The target was an HTH arsR-type domain-containing protein from Frondihabitans, possibly a single domain of it, with the sequence: MRVARQIAPQPELDDAAFINTSVTRRRIVTELHVAGPLTFAELLRATGRSPRRLRSQLRSLVGRGLVGCTAPEQRRRPQGHGELYSLAA

The starting design was a 94-residue minibinder with the sequence: MTNEEITEMVKGMSPDDRDRALVEIMIELREAEPNPFVVLGRMSDIMKGLPPSAASPPLIDMLAKVAEEHEDPNIRQMGELFYHAVKSMRRRAQ

The two are predicted to dock like this:
């Protein structure tokens, strides 16, 4: 027997709950509030999280539209030119 | 009150009075706003209008106590969020 449950989206409070359920997501959002746009390397230093965990959580935040990512161009030398992450307006 | 009005109000206080006011403002905003990240954004903007010394060790200590001891779990969570924000501001001001 399968029971499928659909939870209707609750825009701003669903997003707050999503951020709050992860220490990493809370830290990302906090750093972006404090500093504004940051590169991946800057977020890595600021959050102290592993690169794999940080990338995964940034993807999740970007996928939900909570964080924006601007990748100016494909780079082989990402120092100072990596993707910039910012809070969505 | 706008963030700018709040900043100007607390600028005129002694450092000790300012620290207490910032904690009380955080609590009042969180009581009126169910999304703690909206409150975090407002508190961050207020702090950016203050001298870097406003991200002070006494403020951090007060926020840690709120995060550990306040009776309302929503206020405890807000205290933890702002605690980390103030610590980040202090580190970046070094």
């Amino acid at each position: 027997m399968r029971v499928a449950r659909q939870i209707a989206p609750q825009p701003e409070l669903d997003d707050a709950a999503f951020i709050n359920t992860s220490v990493t997501r809370r830290r990302i959002v906090t750093e972006l509030h404090v500093a504004g746009p940051l590169t991946f390397a800057e977020l890595l230093r600021a959050t102290g999280r592993s690169p794999r965990r940080l990338r995964s959580q940034l993807r999740s935040l970007v996928g939900r539209g909570l964080v924006g990512c601007t990748a100016p161009e494909q780079r082989r030398r990402p120092q100072g030119h990596g993707e910039l992450y910012s809070l969505a307006a | 009150m706008t963030n700018e009005e709040i900043t100007e109000m607390v600028k005129g206080m002694s450092p000790d009075d300012r620290d207490r006011a910032l904690v009380e403002i955080m609590i009042e905003l969180r009581e009126a706003e169910p999304n703690p990240f909206v409150v975090l954004g407002r508190m961050s903007d207020i702090m950016k209008g203050l001298p870097p010394s406003a991200a002070s060790p006494p403020l951090i200590d007060m926020l840690a106590k709120v995060a550990e001891e306040h009776e309302d779990p929503n206020i405890r969570q807000m205290g933890e969020l702002f605690y980390h924000a103030v610590k980040s501001m202090r580190r970046r001001a070094q």

The site was mostly helical and ran from about Leu13 to Ala35 of the target. Binder Pro34, in a loop, rested on target Leu13. From the binder's third helix, Phe37 lay against target Ala16, Ile19, Asn20 and Val29, Leu40 met Thr30 and His33, and Lys48 hydrogen-bonded to the backbone of His33 and Val34. From its fifth helix, Leu81 lay along target Arg26, Ser88 and Met89 met Val34, and Ser88 and Arg92 made polar contacts with Glu31. All structures and binding outcomes reported here were predicted by computation, and none came from an assay.

With binder Gly41 changed to Ala, the complex was predicted to be far looser than with the running best, initially the starting design. Gly41, in the third helix, had grazed target His33, and the mutant could not be placed reliably on the target. Glycine lets a helix approach its partner closely, so even a methyl group may have been too much.

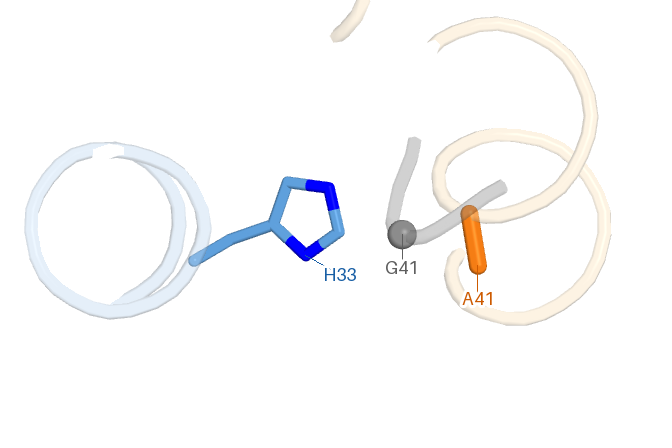
Gly41 to Ala beside target His33, with the old side chain in gray, the new one in orange and target residues in blue. These views use one predicted model apiece and draw its polar contacts as dashes; the text goes by what most predictions agree on, which may be fewer bonds.

Taken alone, the binder Pro36 to Leu mutant was expected to bind much less tightly than the running best. Pro36 had made slight contact with target Ala16 and Asn20, and the mutant had no dependable binding mode. Proline suits the start of a helix, and its loss may have unsettled the neighboring Phe37.

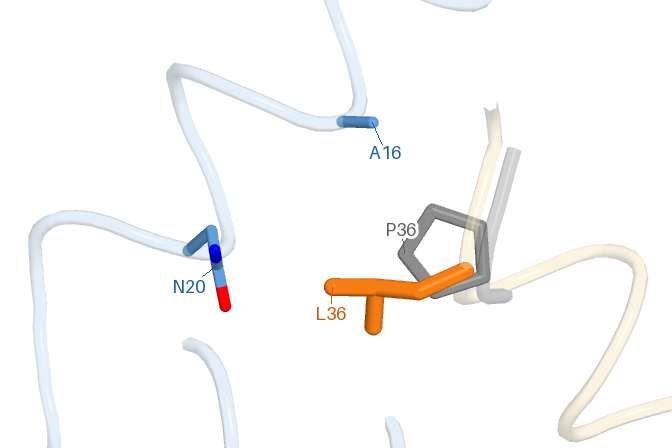
Pro36 to Leu, with target Ala16 and Asn20.

Changing binder Ala85 to Leu presumably made the design far inferior to the running best in binding. Ala85, in the fifth helix, had lightly touched target Thr30 and Val34. The mutant's placement was uncertain, suggesting that the gap there could hold a methyl group but not a larger, branched side chain.

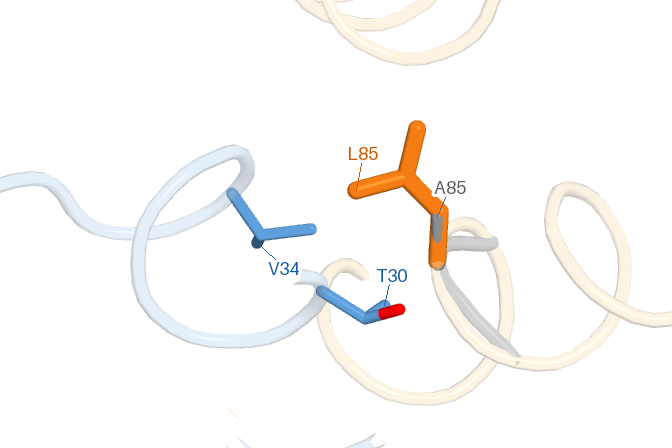
Ala85 to Leu, laid onto the earlier design's pose, with target Thr30 and Val34.

Given binder Leu40 to Phe, the model expected greatly diminished binding. Leucine had nestled against target Thr30 and His33, whereas no reliable complex emerged with phenylalanine. Both are hydrophobic, so the size and flat shape of the ring were the likely difficulty.

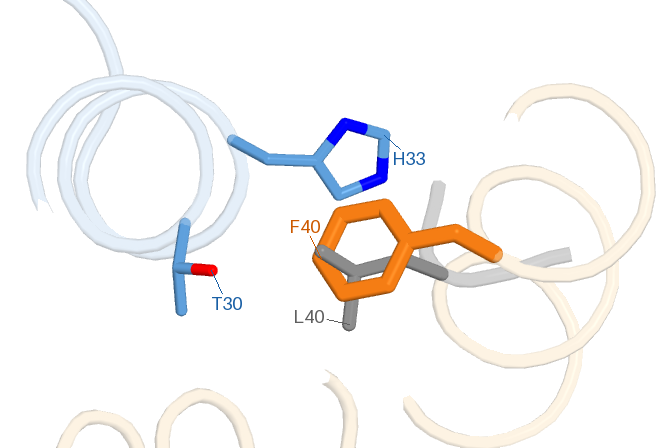
Leu40 to Phe, with target Thr30 and His33.

The binder Gln77 to His mutant was classified by prediction as strongly affinity-reducing. Gln77, in the fifth helix, had only brushed target Asn20, and the mutant's position on the target was unresolved. A rigid imidazole may have fitted this polar spot less readily than an amide.

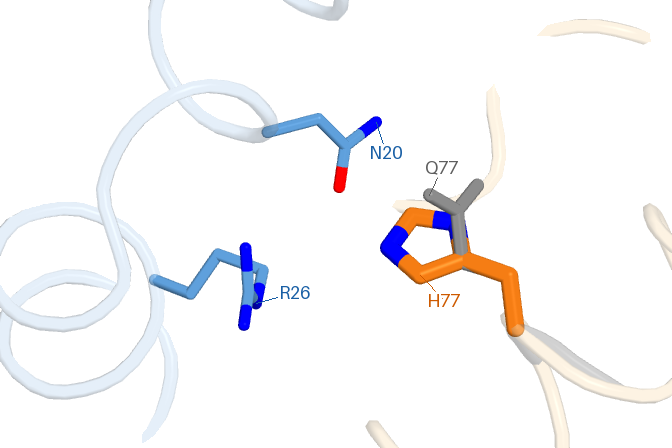
Gln77 to His, laid onto the earlier design's pose, with target Asn20 and Arg26.

Following binder Met89 to Val, the modelled complex showed severely impaired binding. Methionine had lain against target Val34, and the mutant did not settle into a clear arrangement. Valine is shorter and less favorable in a helix, so it may have failed to reach Val34 or weakened the fifth helix.

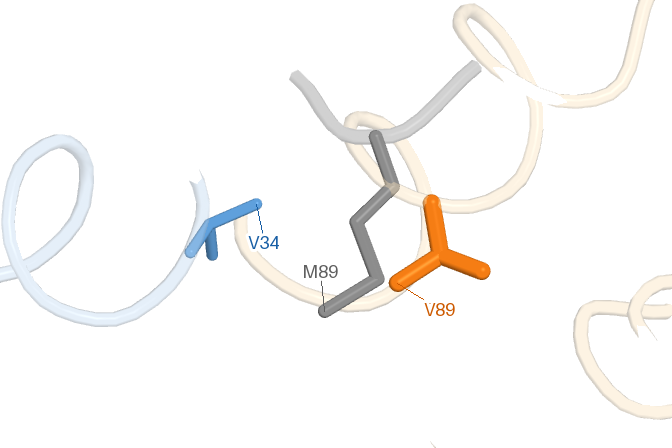
Met89 to Val, with target Val34.

With binder Gly79 changed to Ala, the complex was predicted to be tighter than with the running best. Neither residue made a persistent contact with the target, so the contacts did not explain the gain. Alanine favors helices more than glycine does and may have steadied the fifth helix. This mutant became the running best.

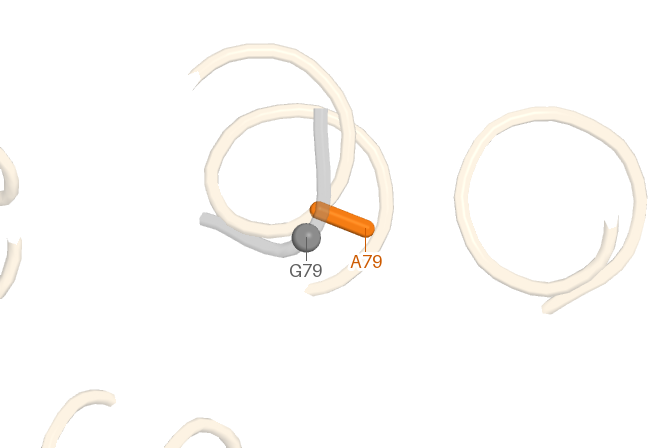
Gly79 to Ala, with no target residue close enough to be drawn.

Made on the Ala79 background, the binder Gly41 to Ala mutant was expected to bind much less tightly than the running best. The light contact of glycine with target His33 again gave way to an uncertain placement. Any steadying of the fifth helix apparently could not offset crowding at the third.

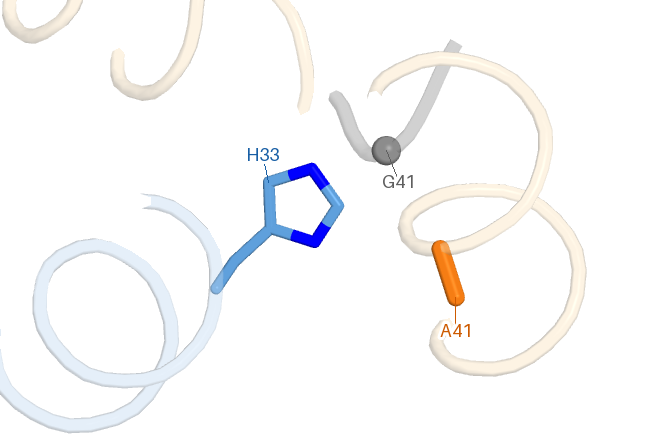
Gly41 to Ala, with target His33.

Changing binder Glu80 to Asp presumably made the design superior to the running best in binding. Glu80, in the fifth helix, had formed a salt bridge with target Arg26, which the shorter aspartate only grazed. Meanwhile, binder Ser44 gained a hydrogen bond to the backbone of target His33. A small shift in seating may have been worth more than the lost ion pair. Asp80 was carried forward with Ala79.

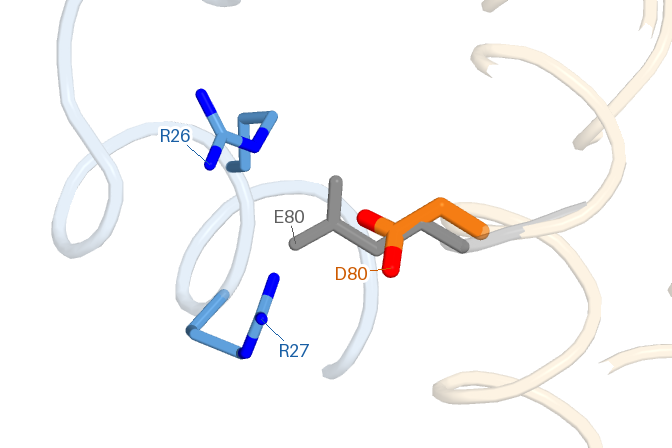
Glu80 to Asp, with target Arg26 and Arg27.

Given binder Gln77 to Asn, the model expected improved binding. Where glutamine had skimmed target Asn20, asparagine formed a hydrogen bond with it. The amide, one methylene closer to the backbone, seemed better positioned, and the earlier histidine result suggested that polarity alone was not enough. Asn77 joined Ala79 and Asp80 in the running best.

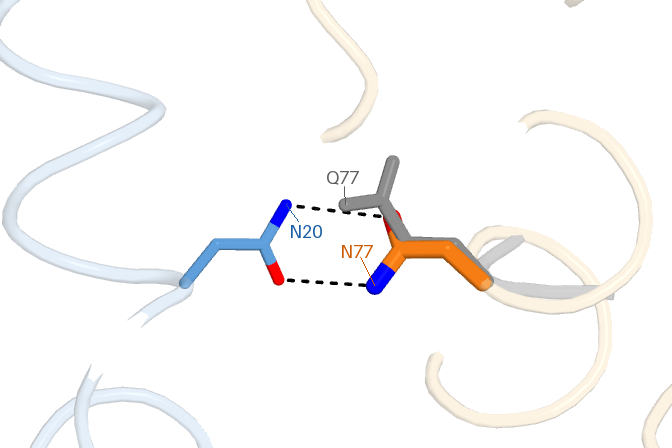
Gln77 to Asn, with target Asn20.

The binder Leu40 to Asn mutant was classified by prediction as strongly affinity-reducing. The leucine contacts with target Thr30 and His33 gave way to a poorly defined complex. Asparagine branches like leucine but is polar, which suggested that the position needed nonpolar surface as well as a suitable shape.

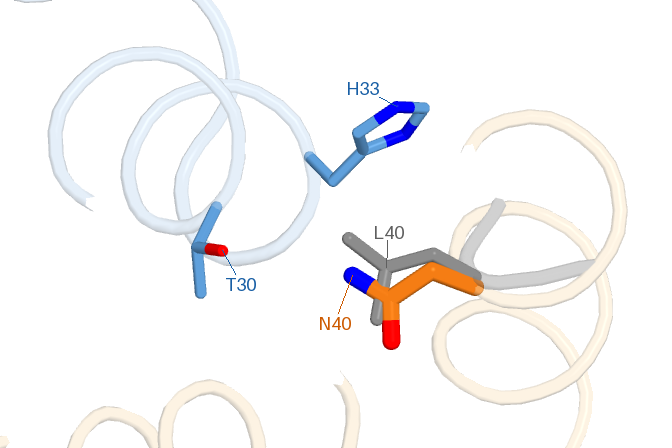
Leu40 to Asn, laid onto the earlier design's pose, with target Thr30 and His33.

Following binder Arg92 to Gln, the modelled complex showed severely impaired binding. Glutamine kept the contact with target Ala35 but, being neutral, lost the salt bridge with Glu31. Binder Ser44 and Lys48 also lost their hydrogen bonds to the backbone of target His33, Lys48 no longer lay against Val34, and binder Arg91 came near the like charge of target Arg27. A new salt bridge between binder Asp80 and target Arg26 did not compensate. The pairing of Arg92 with Glu31 therefore appeared to hold this end of the interface in register.

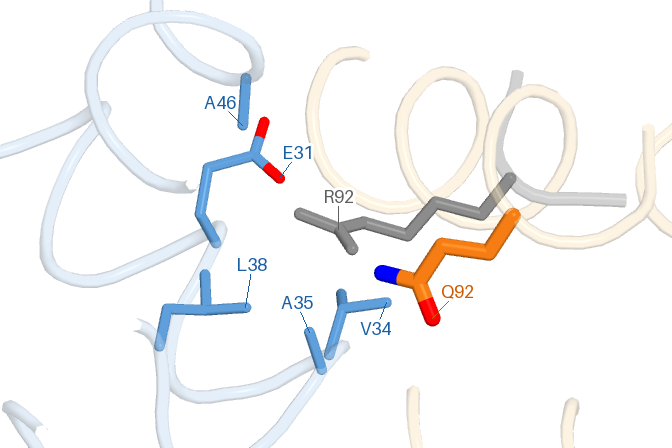
Arg92 to Gln, with target Glu31, Val34, Ala35, Leu38 and Ala46.

With binder Leu40 changed to Phe, now alongside Asn77, Ala79 and Asp80, the complex was predicted to be far looser than with the running best. The fit against target Thr30 and His33 was again replaced by an unreliable placement. The retained substitutions seemed to have made no room for an aromatic ring.

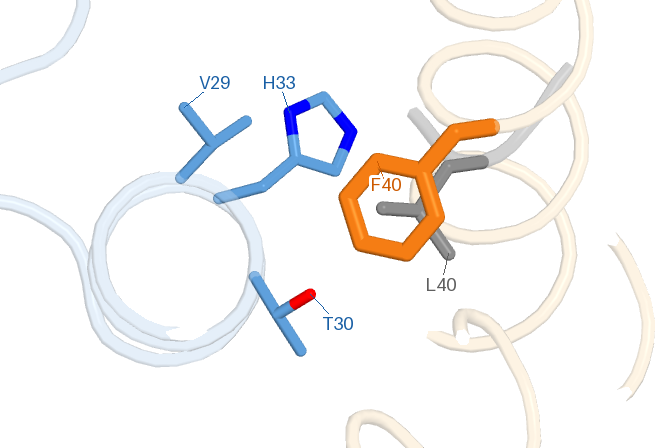
Leu40 to Phe, with target Val29, Thr30 and His33.

Taken alone, the binder Ser44 to Tyr mutant was expected to bind much less tightly than the running best. Serine, in the third helix, had sat against target His33 and hydrogen-bonded to its backbone. No clear binding mode was found with tyrosine, whose hydroxyl lies beyond a bulky ring that probably could not fit so near the target's main chain.

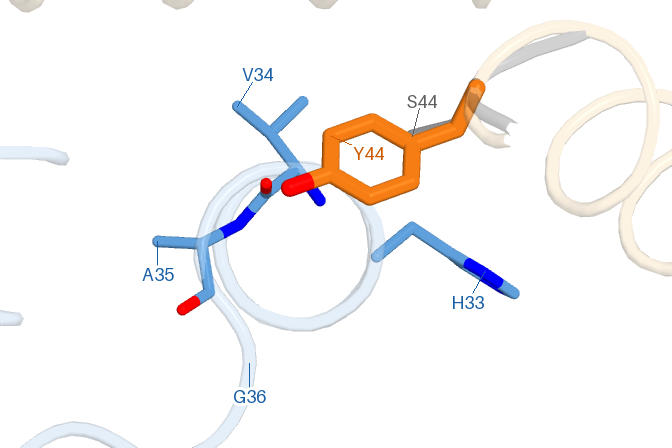
Ser44 to Tyr, laid onto the earlier design's pose, with target His33, Val34, Ala35 and Gly36.

Changing binder His84 to Arg presumably made the design far inferior to the running best in binding. Histidine, in the fifth helix, had rested against target Arg27 and hydrogen-bonded to it, while the mutant could not be positioned with any certainty. Arginine likely brought charge repulsion where a neutral imidazole could accept a hydrogen bond.

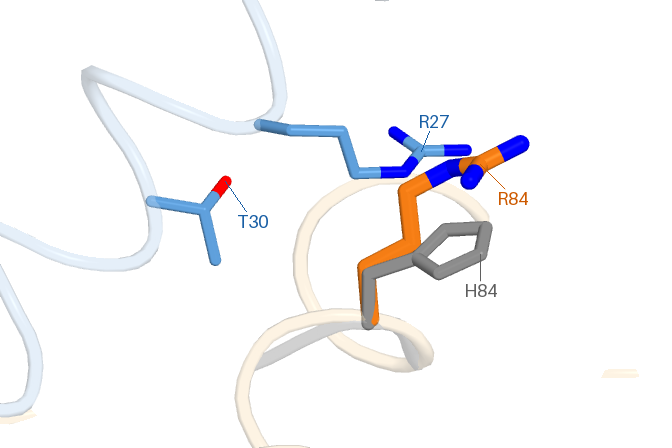
His84 to Arg, laid onto the earlier design's pose, with target Arg27 and Thr30.

Given binder Gly41 to Leu, the model expected greatly diminished binding. Glycine had just reached target His33, and leucine left the complex ill-defined. Together with the alanine mutants, this pointed to a lack of space for a side chain.

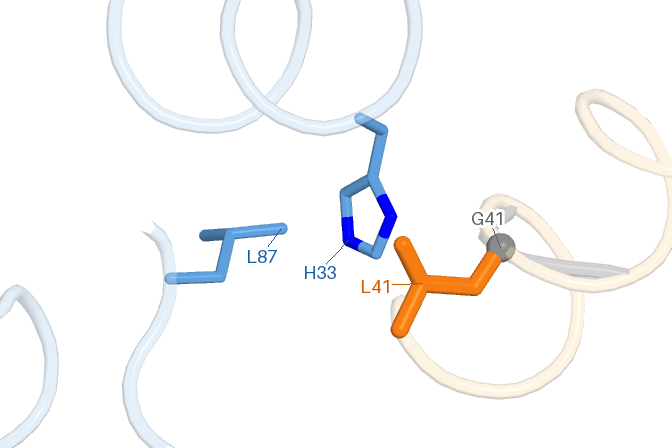
Gly41 to Leu, laid onto the earlier design's pose, with target His33 and Leu87.

The binder Ser44 to Gln mutant was classified by prediction as strongly affinity-reducing. Serine had bonded to the backbone of target His33, whereas the mutant lacked a trustworthy placement. Glutamine can donate hydrogen bonds too, but like tyrosine it was probably too long for so close an approach.

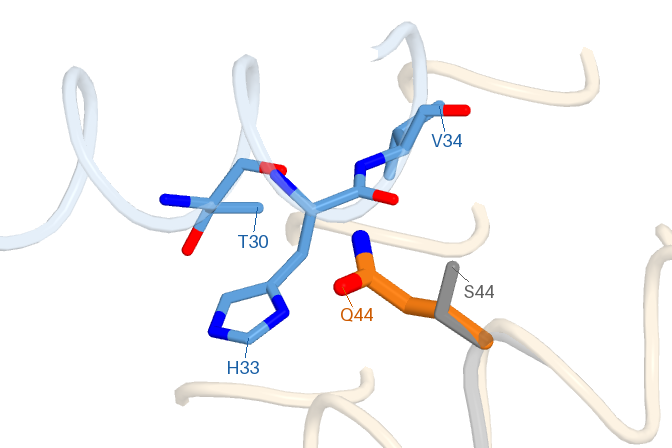
Ser44 to Gln, laid onto the earlier design's pose, with target Thr30, His33 and Val34.

Following binder Arg92 to Gly, the modelled complex showed severely impaired binding. The substitution removed the side chain that had paired with target Glu31 and covered Ala35, and no dependable arrangement remained. As with glutamine, loss of the positive charge was the likely cause, perhaps compounded by a more flexible helix end.

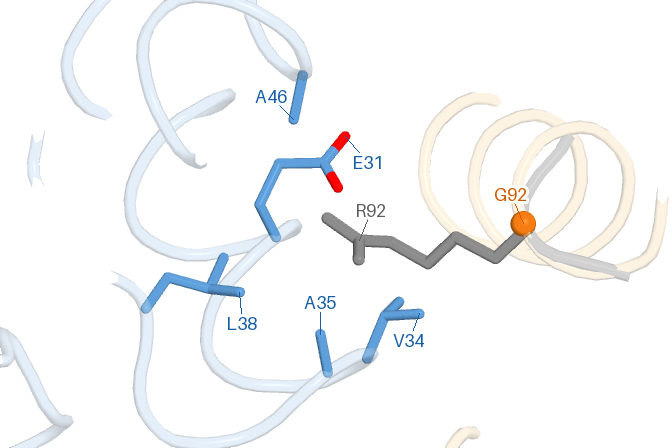
Arg92 to Gly, with target Glu31, Val34, Ala35, Leu38 and Ala46.

With binder Leu40 changed to Glu, the complex was predicted to be far looser than with the running best. Leucine had covered target Thr30 and His33, and the mutant's binding mode was unresolved. Burying a carboxylate is costly, and the phenylalanine, asparagine and glutamate results together suggested a need for a medium-sized aliphatic side chain.

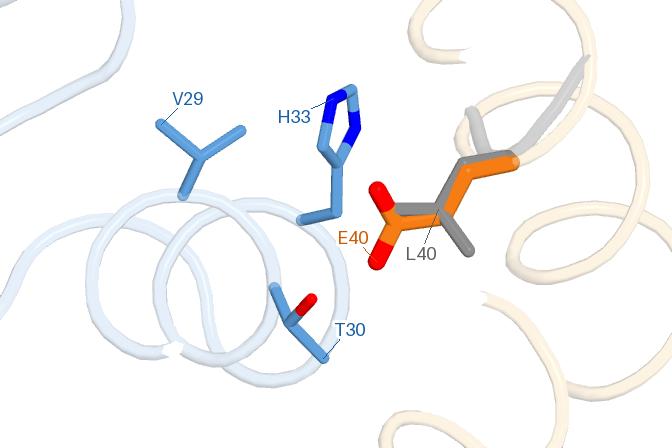
Leu40 to Glu, laid onto the earlier design's pose, with target Val29, Thr30 and His33.

The best design overall carried Gln77 to Asn, Gly79 to Ala and Glu80 to Asp. It was predicted to bind far better than the starting design, through a well-defined interface, and had the sequence: MTNEEITEMVKGMSPDDRDRALVEIMIELREAEPNPFVVLGRMSDIMKGLPPSAASPPLIDMLAKVAEEHEDPNIRNMADLFYHAVKSMRRRAQ

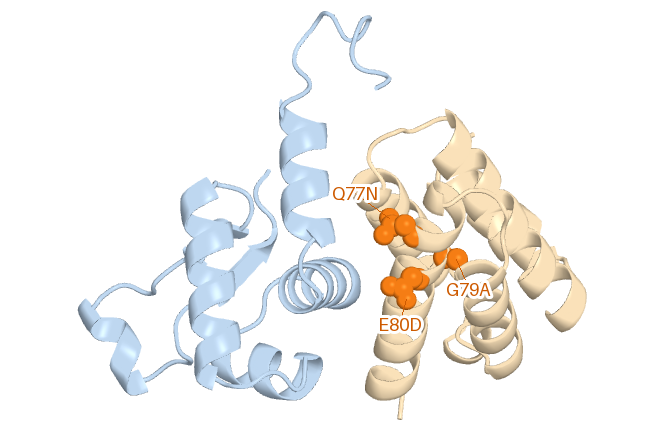
The whole final complex, with the target in pale blue, the binder in pale orange and the side chains that differ from the start as orange spheres.

Overall, the predictions favored a close-fitting nonpolar center bordered by well-placed polar contacts. The center was formed by binder Phe37 against target Ala16, Ile19, Asn20 and Val29, Leu40 against Thr30 and His33, Leu81 along Arg26, and Met89 against Val34, although Phe37 and Leu81 were never varied. Small residues were preferred where the helices came close, namely binder Gly41 and Ser44 by target His33 and binder Ala85 by target Thr30 and Val34. At the border, binder Asn77 supplied a short amide for target Asn20, His84 partnered Arg27, Ser44 and Lys48 bonded to the target's backbone, and Ser88, Arg91 and Arg92 engaged Glu31. Within the binder, Pro36, a helix-favoring Ala79 and the shorter acid Asp80 were also preferred, the last despite the loss of a salt bridge. The predictions disfavored added bulk at binder positions 41, 44 and 85, an aromatic or polar residue at 40, histidine at 77, valine at 89, arginine facing target Arg27, and loss of the positive charge at binder position 92.